Design review of a minibinder against a ketosteroid isomerase-related protein

The starting design was an 87-residue minibinder: SNSEDDEPVVVEALVKDEEIQEELERKIVKFQKKVVKEWKEEGKPDFDDDIPVVLIEVFPDGTVKVTLPRGYAEELRKLIEEFLEEN

Its target was a ketosteroid isomerase-related protein from Pseudomonadota, or possibly one domain of it: MHHPTHAAAASPAAHAPSGTEGGPGDPGALPEAHASERLILAYYDAFNRGDWAAMLDCLAEDVAHDINQGGRQVGKQAFAAFLKHMERCYREKLVDLVVMLDATGTRAAAEFVVEGEYLATDEGLPPAQGQRYVLPAGAFLTIRDGRIGRLSMAYNLADWMRQVGG

This is the structural model for those sequences.
């Protein structure tokens, strides 16, 4: 069964300050956590620029992509196909990005707001008519060997459906 | 073309140990890269840009499901069988 794909995926807005505001000497902020934060910020900045190649470079070869209210797909090839589908159906910008990491830099979360337009009908979803939407969203991530190993998307699909379906 | 070898088919494996499953997934990803390369080299039409030639899906019960062209299914089954015999 084909699940609807929604592109409220994963893009940051604008410059982001350093992720934590714990200040100098924060004992919970290992160098690995700072590297993971930079990786995640680079990933989301690439999305906001539309640089799919740079996004893919941030991912592990066997990246796990957990689709919101859907299944898990494995590998960069599936993710590249997802990005091309997203580009066809949506134009999105993420704003108000906050990146949160555990002390080891191996688990992370990103919180943001998607500002988007629905440009071409995504199968199983309401007809696209250029509707604009604003959608709070997030992602949970695992970082391995300097790459994103898991990206699990979270957002209220019903809220998006109300905004684009009327 | 009327090539039945180009039709998508499903190959599945059940691997309940998470570490072993992740290793199998890595091997299948390498296999996927080979298939995509050969597909392009044979001059076959690309699928729609947002439909992958090989799709790897993982389920909570430990099932690894691979949808791929029929002509590659036996090779994938042998890869999985050899992996599972070693693990």
């Amino acid at each position: 069964m084909h699940h609807p794909t929604h592109a409220a995926a994963a893009s940051p807005a604008a410059h982001a300050p350093s992720g934590t505001e714990g200040g100098p000497g924060d004992p919970g902020a290992l160098p690995e956590a700072h590297a993971s934060e930079r990786l995640i910020l680079a990933y989301y900045d690439a999305f906001n620029r539309g640089d799919w190649a740079a996004m893919l470079d941030c991912l592990a070869e066997d990246v796990a992509h957990d689709i919101n209210q859907g299944g898990r797909q494995v590998g960069k090839q599936a993710f590249a196909a997802f990005l091309k589908h997203m580009e066809r159906c949506y134009r999105e910008k993420l704003v108000d990005l906050v990146v949160m990491l555990d002390a080891t830099g191996t688990r992370a979360a990103a919180e943001f707001v998607v500002e988007g337009e629905y440009l071409a009908t995504d199968e199983g979803l309401p007809p696209a008519q250029g509707q604009r939407y604003v959608l709070p969203a997030g992602a949970f991530l695992t970082i391995r060997d300097g790459r994103i190993g898991r990206l699990s998307m979270a957002y209220n699909l019903a809220d998006w459906m109300r905004q684009v379906g009327g | 073309s009327n090539s039945e070898d180009d039709e998508p088919v499903v190959v599945e494996a059940l691997v309940k140990d998470e570490e072993i499953q992740e290793e199998l997934e890595r091997k299948i990803v390498k296999f996927q890269k080979k298939v995509v390369k050969e597909w392009k080299e044979e001059g076959k039409p690309d699928f729609d840009d947002d439909i992958p030639v090989v799709l790897i899906e993982v389920f909570p019960d430990g099932t690894v499901k691979v949808t791929l062209p029929r002509g590659y299914a036996e090779e994938l089954r042998k890869l999985i069988e050899e992996f599972l015999e070693e693990n």

The binder's second strand paired with a target strand. Ile56 and Val58 made backbone hydrogen bonds to target Val74 and Arg72, respectively, and Leu55 rested on target Gln73. Along the binder's first helix, Arg26, Val29 and Lys33 met target Glu61 and Asp62, while Gln32 and Val36 lay against target Gln77. From a binder loop, Asp50 reached target Lys84, His85 and Arg88. Structures and outcomes alike were computed, with a prediction rather than an assay deciding each comparison.

1. V29K and V58Q replaced the helix valine against target Glu61 and Asp62 and the strand valine paired with target Arg72. Predicted binding was far worse than that of the starting design. The variant could not be placed reliably. Although lysine might seem suited to an acidic patch, one or both sites may have needed a nonpolar side chain.

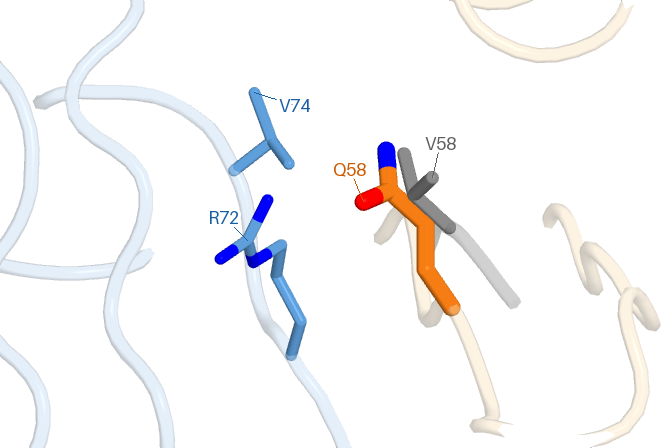
V58Q near target Arg72 and Val74, with the old side chain gray, the new one orange and target residues blue. The close-ups each come from a single predicted structure, whose polar contacts are dashed; the text counts only contacts that most of the models share.

2. E25F and K33Y changed the first helix, where Glu25 grazed target Val74 and Lys33 formed a salt bridge with target Glu61. The pair was a probable large impairment to modelled binding. No dependable pose emerged. Tyrosine cannot keep that salt bridge, a plausible cause, although phenylalanine's bulk may also have mattered.

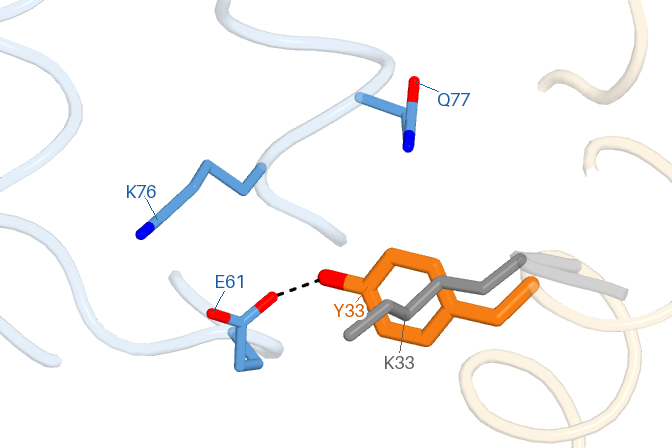
K33Y with target Glu61, Lys76 and Gln77.

3. D50E lengthened the loop acid that engaged target Lys84, His85 and Arg88, and P52R replaced a proline just reaching target Ala81. Together they seemed to leave predicted affinity lower. The binder's placement became uncertain. Arginine may have loosened the loop or brought unwelcome positive charge near the target's basic helix.

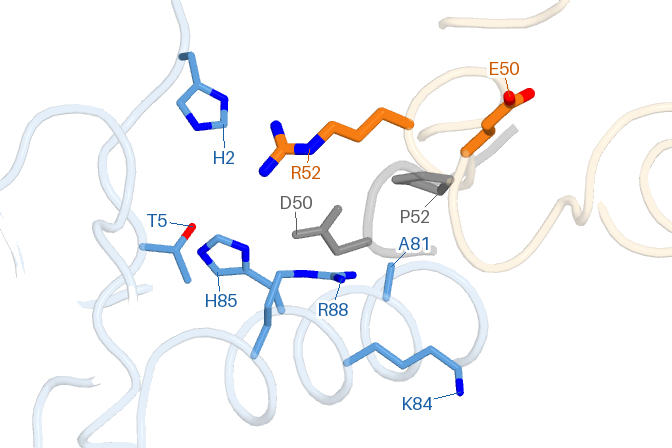
D50E and P52R laid onto the earlier design's pose, near target Ala81, Lys84, His85 and Arg88.

4. E25L replaced the helix glutamate at the edge of target Val74, and D46P changed a loop residue with no lasting target contact. Predicted binding was better than that of the starting design, and both mutations were carried forward. Leu25 settled against target Val74, while Pro46 stayed clear. The new hydrophobic contact was the likelier reason, though proline may have stiffened the loop usefully.

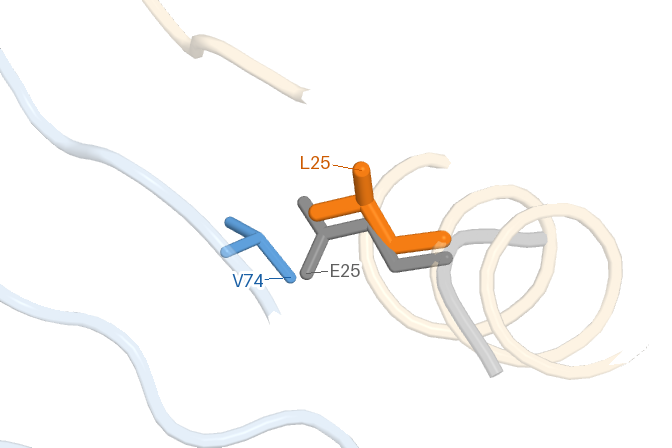
E25L beside target Val74.

5. Q32E changed a helix residue that now only skimmed target Val74, Gly75 and Gln77, and I51R changed a loop residue brushing target Ala81. The modelled result was a large loss against the best design so far. The binder sat differently, with Glu32 hydrogen-bonded to the backbone of target Gly71 and Arg51 without a steady partner. Positive charge in this loop was again a suspect, but was not tested alone.

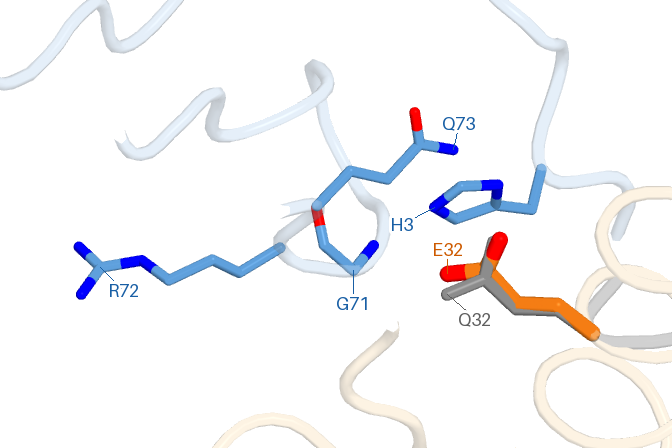
Q32E, with the old binder laid onto the new pose, near target His3, Gly71, Arg72 and Gln73.

6. F59E in the second strand and R70K in the second helix altered residues that made no consistent target contact. They appeared to leave predicted affinity higher, and both were kept. Neither new side chain engaged the target. Elsewhere, binder Arg26 gained packing on target Asp62, while Asp50 and Pro52 lost theirs on target Lys84 and Ala81. These shifts did not explain the gain.

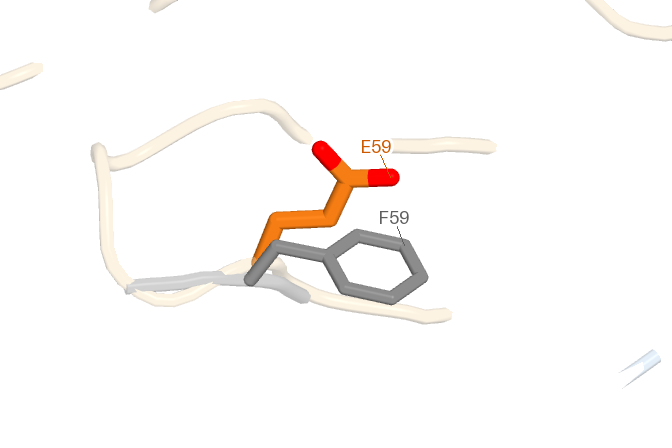
F59E, with no target residue close enough to draw.

7. R26K and V29L changed helix residues that both lay on target Asp62, with Val29 also meeting target Glu61. Predicted binding was about equal to that of the best design so far, which was retained. Lys26 let go, and Leu29 lay against target Asp62 and Val74. Binder Leu25 lost its packing on target Val74, while Pro52 regained target Ala81, so gains and losses may have cancelled.

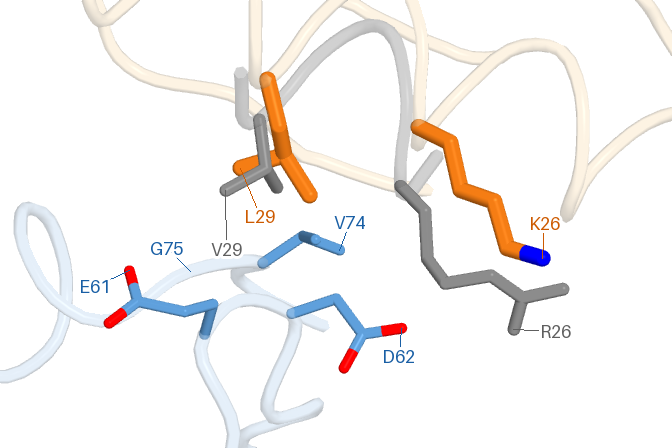
V29L and R26K with target Glu61, Asp62, Val74 and Gly75.

8. L25H and I56L replaced the two side chains resting on target Val74. This was a probable impairment to computed binding. Both new residues still met that valine, the strand hydrogen bonding held, and binder Arg26 even gained a salt bridge to target Asp62. The contacts thus offered little explanation, though histidine is more polar than leucine, and leucine favors strands less than isoleucine does.

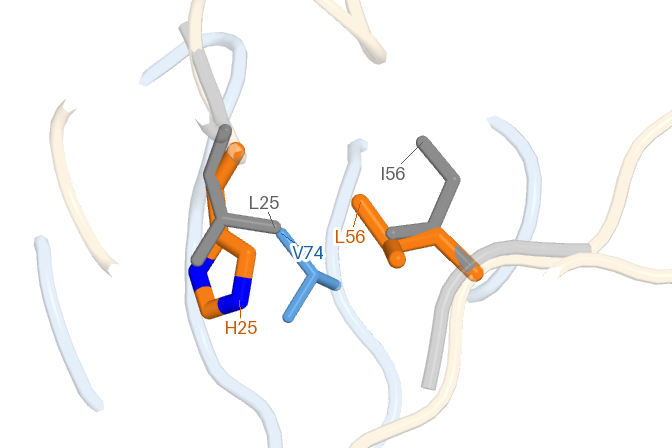
I56L and L25H around target Val74.

9. N2S and I51V changed two loop residues, neither in regular contact with the target. They seemed to leave predicted affinity where it was, and neither was kept. Ser2 remained free and Val51 only brushed target Ala81, suggesting that these mild changes were peripheral to the interface.

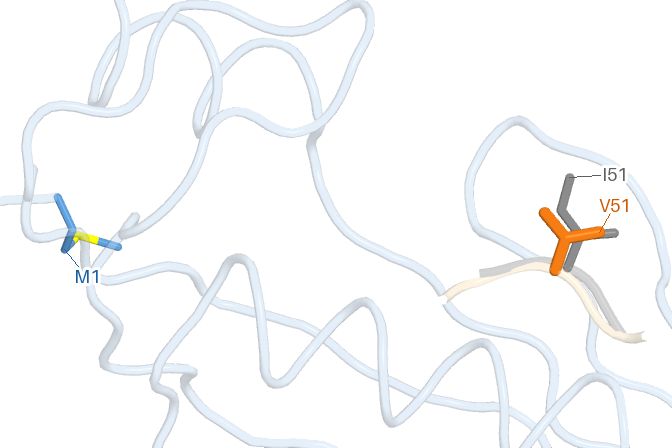
I51V with target Met1.

10. Q32E, at the helix position against target Gln77, was paired with E82K, away from the interface in the second helix. Predicted binding was better than that of the best design so far, and both were carried forward. Glu32 stayed on target Gln77, while binder Pro52 and Leu55 gained packing on target Ala81 and Ala78. Closer seating against that target helix may have helped. The result also pointed to I51R as the trouble in variant 5.

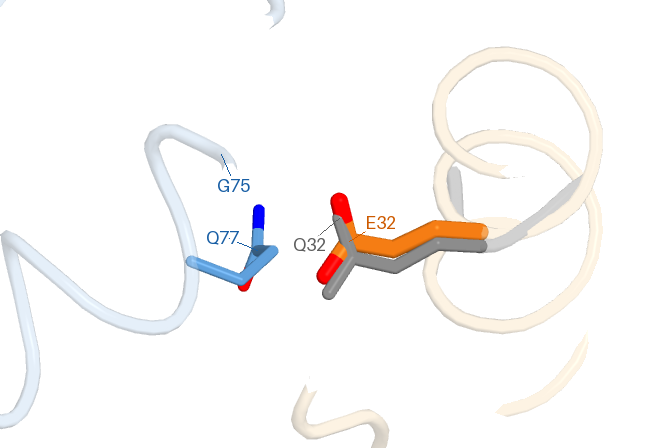
Q32E beside target Gly75 and Gln77.

11. L55N replaced the strand leucine lying on target Gln73 and Ala78, and E57M replaced a glutamate lightly touching target His3, Arg72 and Gln73. The pair was a probable setback for modelled binding. Asn55 hydrogen-bonded to target Gln73 but gave up the leucine's packing, and Met57 spread over target Gly71, Arg72 and Gln73. The new contacts may not have repaid the loss of the leucine's nonpolar surface.

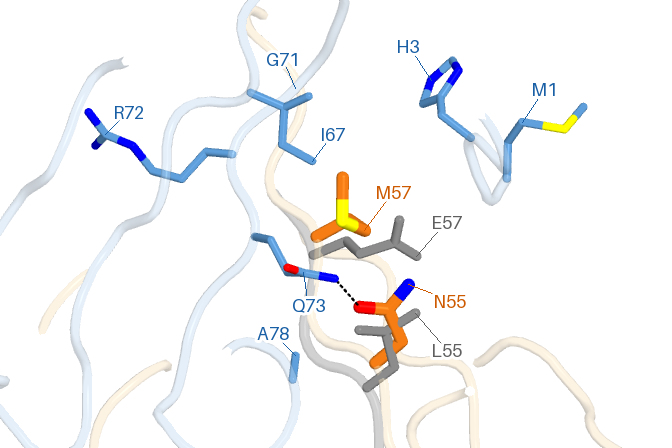
E57M and L55N near target Gly71, Arg72, Gln73 and Ala78.

12. D50E extended the acid bound to target His85 and Arg88, and I56V trimmed the strand residue on target Val74. Predicted affinity appeared unchanged, and the best design so far stood. Glu50 preserved the hydrogen bond and salt bridge, adding packing on target Arg88, and Val56 kept the isoleucine's contacts. Conserving the charge and the branched shape apparently sufficed, making P52R the likelier cause of the loss in variant 3.

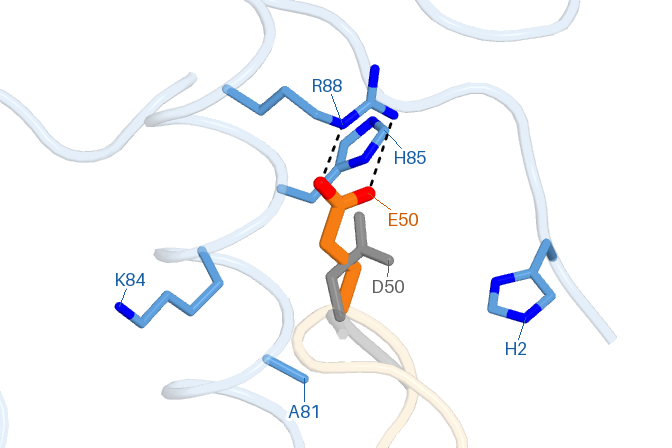
D50E with target Ala81, Lys84, His85 and Arg88.

13. E32K and K70E reversed two charges, one against target Gln77 and one off the interface. Predicted binding was far worse than that of the best design so far. The pose shifted, leaving Lys32 with only glancing contacts. Binder Val29 and Lys33 lost their hold on target Glu61, and Val36 came off target Gln77. New contacts, including a salt bridge from Asp50 to target Lys84, apparently could not make up for those lost by the helix.

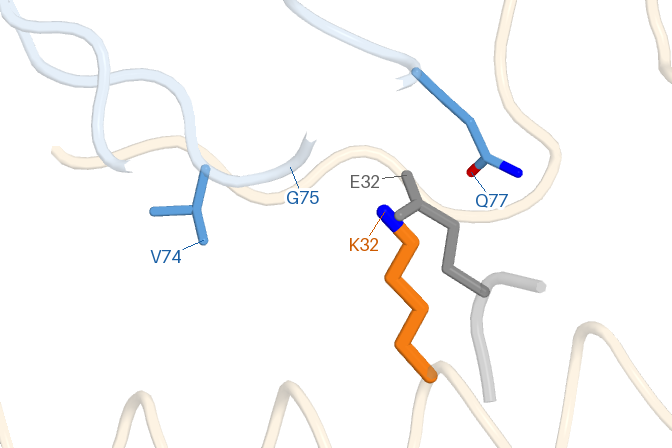
E32K near target Val74, Gly75 and Gln77.

14. L25G and I56A cut back the two side chains covering target Val74. The computed outcome was a probable weakening of binding. Gly25 hardly reached the valine, and Ala56 kept only its backbone hydrogen bonding. Binder Pro52 also lost packing on target Gln77. Strand pairing probably needed hydrophobic support, and glycine may also have destabilized the helix.

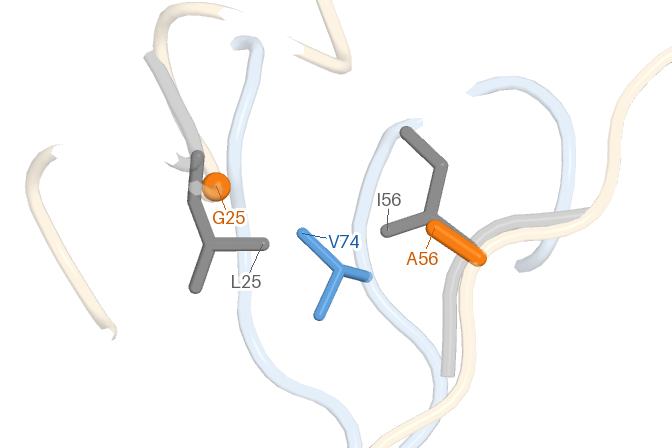
I56A and L25G around target Val74.

15. E32Q and E59F restored two starting residues, at one position touching target Gln77 and another with no steady partner. They seemed to leave predicted affinity far lower. Gln32 still met target Gln77, Phe59 stayed clear, and binder Leu55 lost its packing on target Ala78. So small a change hardly explained the drop, but variants 6 and 10 also suggested that one or both glutamates mattered.

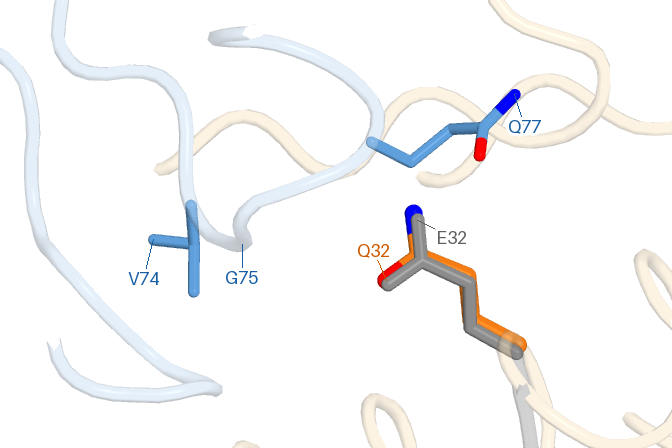
E32Q near target Val74, Gly75 and Gln77.

16. I51F and E57V changed fringe residues, the first grazing target Ala81 and the second target His3, Arg72 and Gln73. Predicted binding was worse than that of the best design so far. Phe51 found no lasting contact, and Val57 only skimmed target Arg72 and Gln73. The variant may have sacrificed a useful negative charge while gaining no packing.

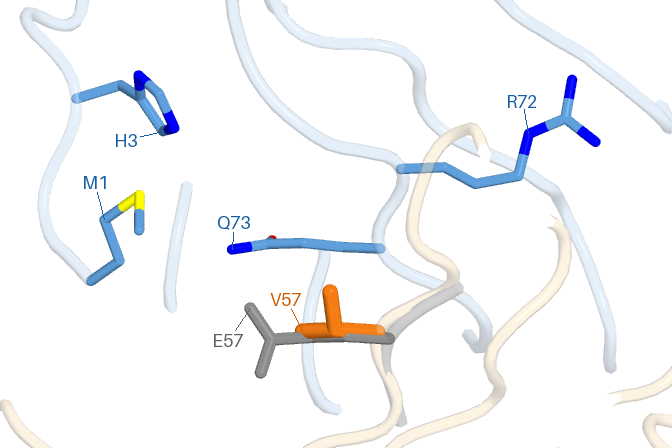
E57V with target Met1, His3, Arg72 and Gln73.

The best design overall was variant 10, carrying E25L, Q32E, D46P, F59E, R70K and E82K. Its interface was modelled with confidence, and its predicted binding was far better than the starting design's.

Its sequence was: SNSEDDEPVVVEALVKDEEIQEELLRKIVKFEKKVVKEWKEEGKPPFDDDIPVVLIEVEPDGTVKVTLPKGYAEELRKLIEKFLEEN

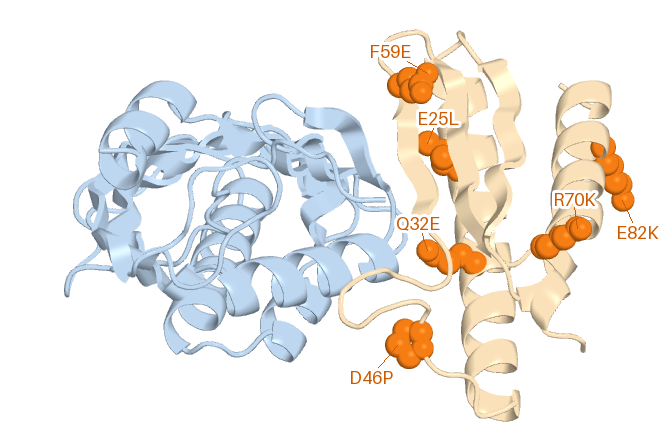
The final complex, with the target pale blue, the binder pale orange and side chains that differ from the start as orange spheres.

The predictions favored a binder strand paired with target Arg72 and Val74, with valine at binder position 58 and isoleucine or valine at 56. Beside them, Leu55 covered target Gln73 and Ala78, and Leu25 closed on target Val74 from the helix. That helix did best with valine or leucine at 29, Lys33 opposite target Glu61, and Glu32 and Val36 against target Gln77. The contact from Arg26 to target Asp62 appeared replaceable. In the binder's loop, either acid at 50 served target His85 and Arg88, with Pro52 resting on target Gln77 and Ala81. Binder Glu59 also seemed worth keeping, despite lacking a direct contact.

The predictions disfavored arginine at binder positions 51 or 52, polar or very small replacements for the nonpolar residues at 25, 29, 55, 56 and 58, and the loss of Glu32 or Lys33. Because every variant carried two mutations, each of these single-position preferences remained an inference.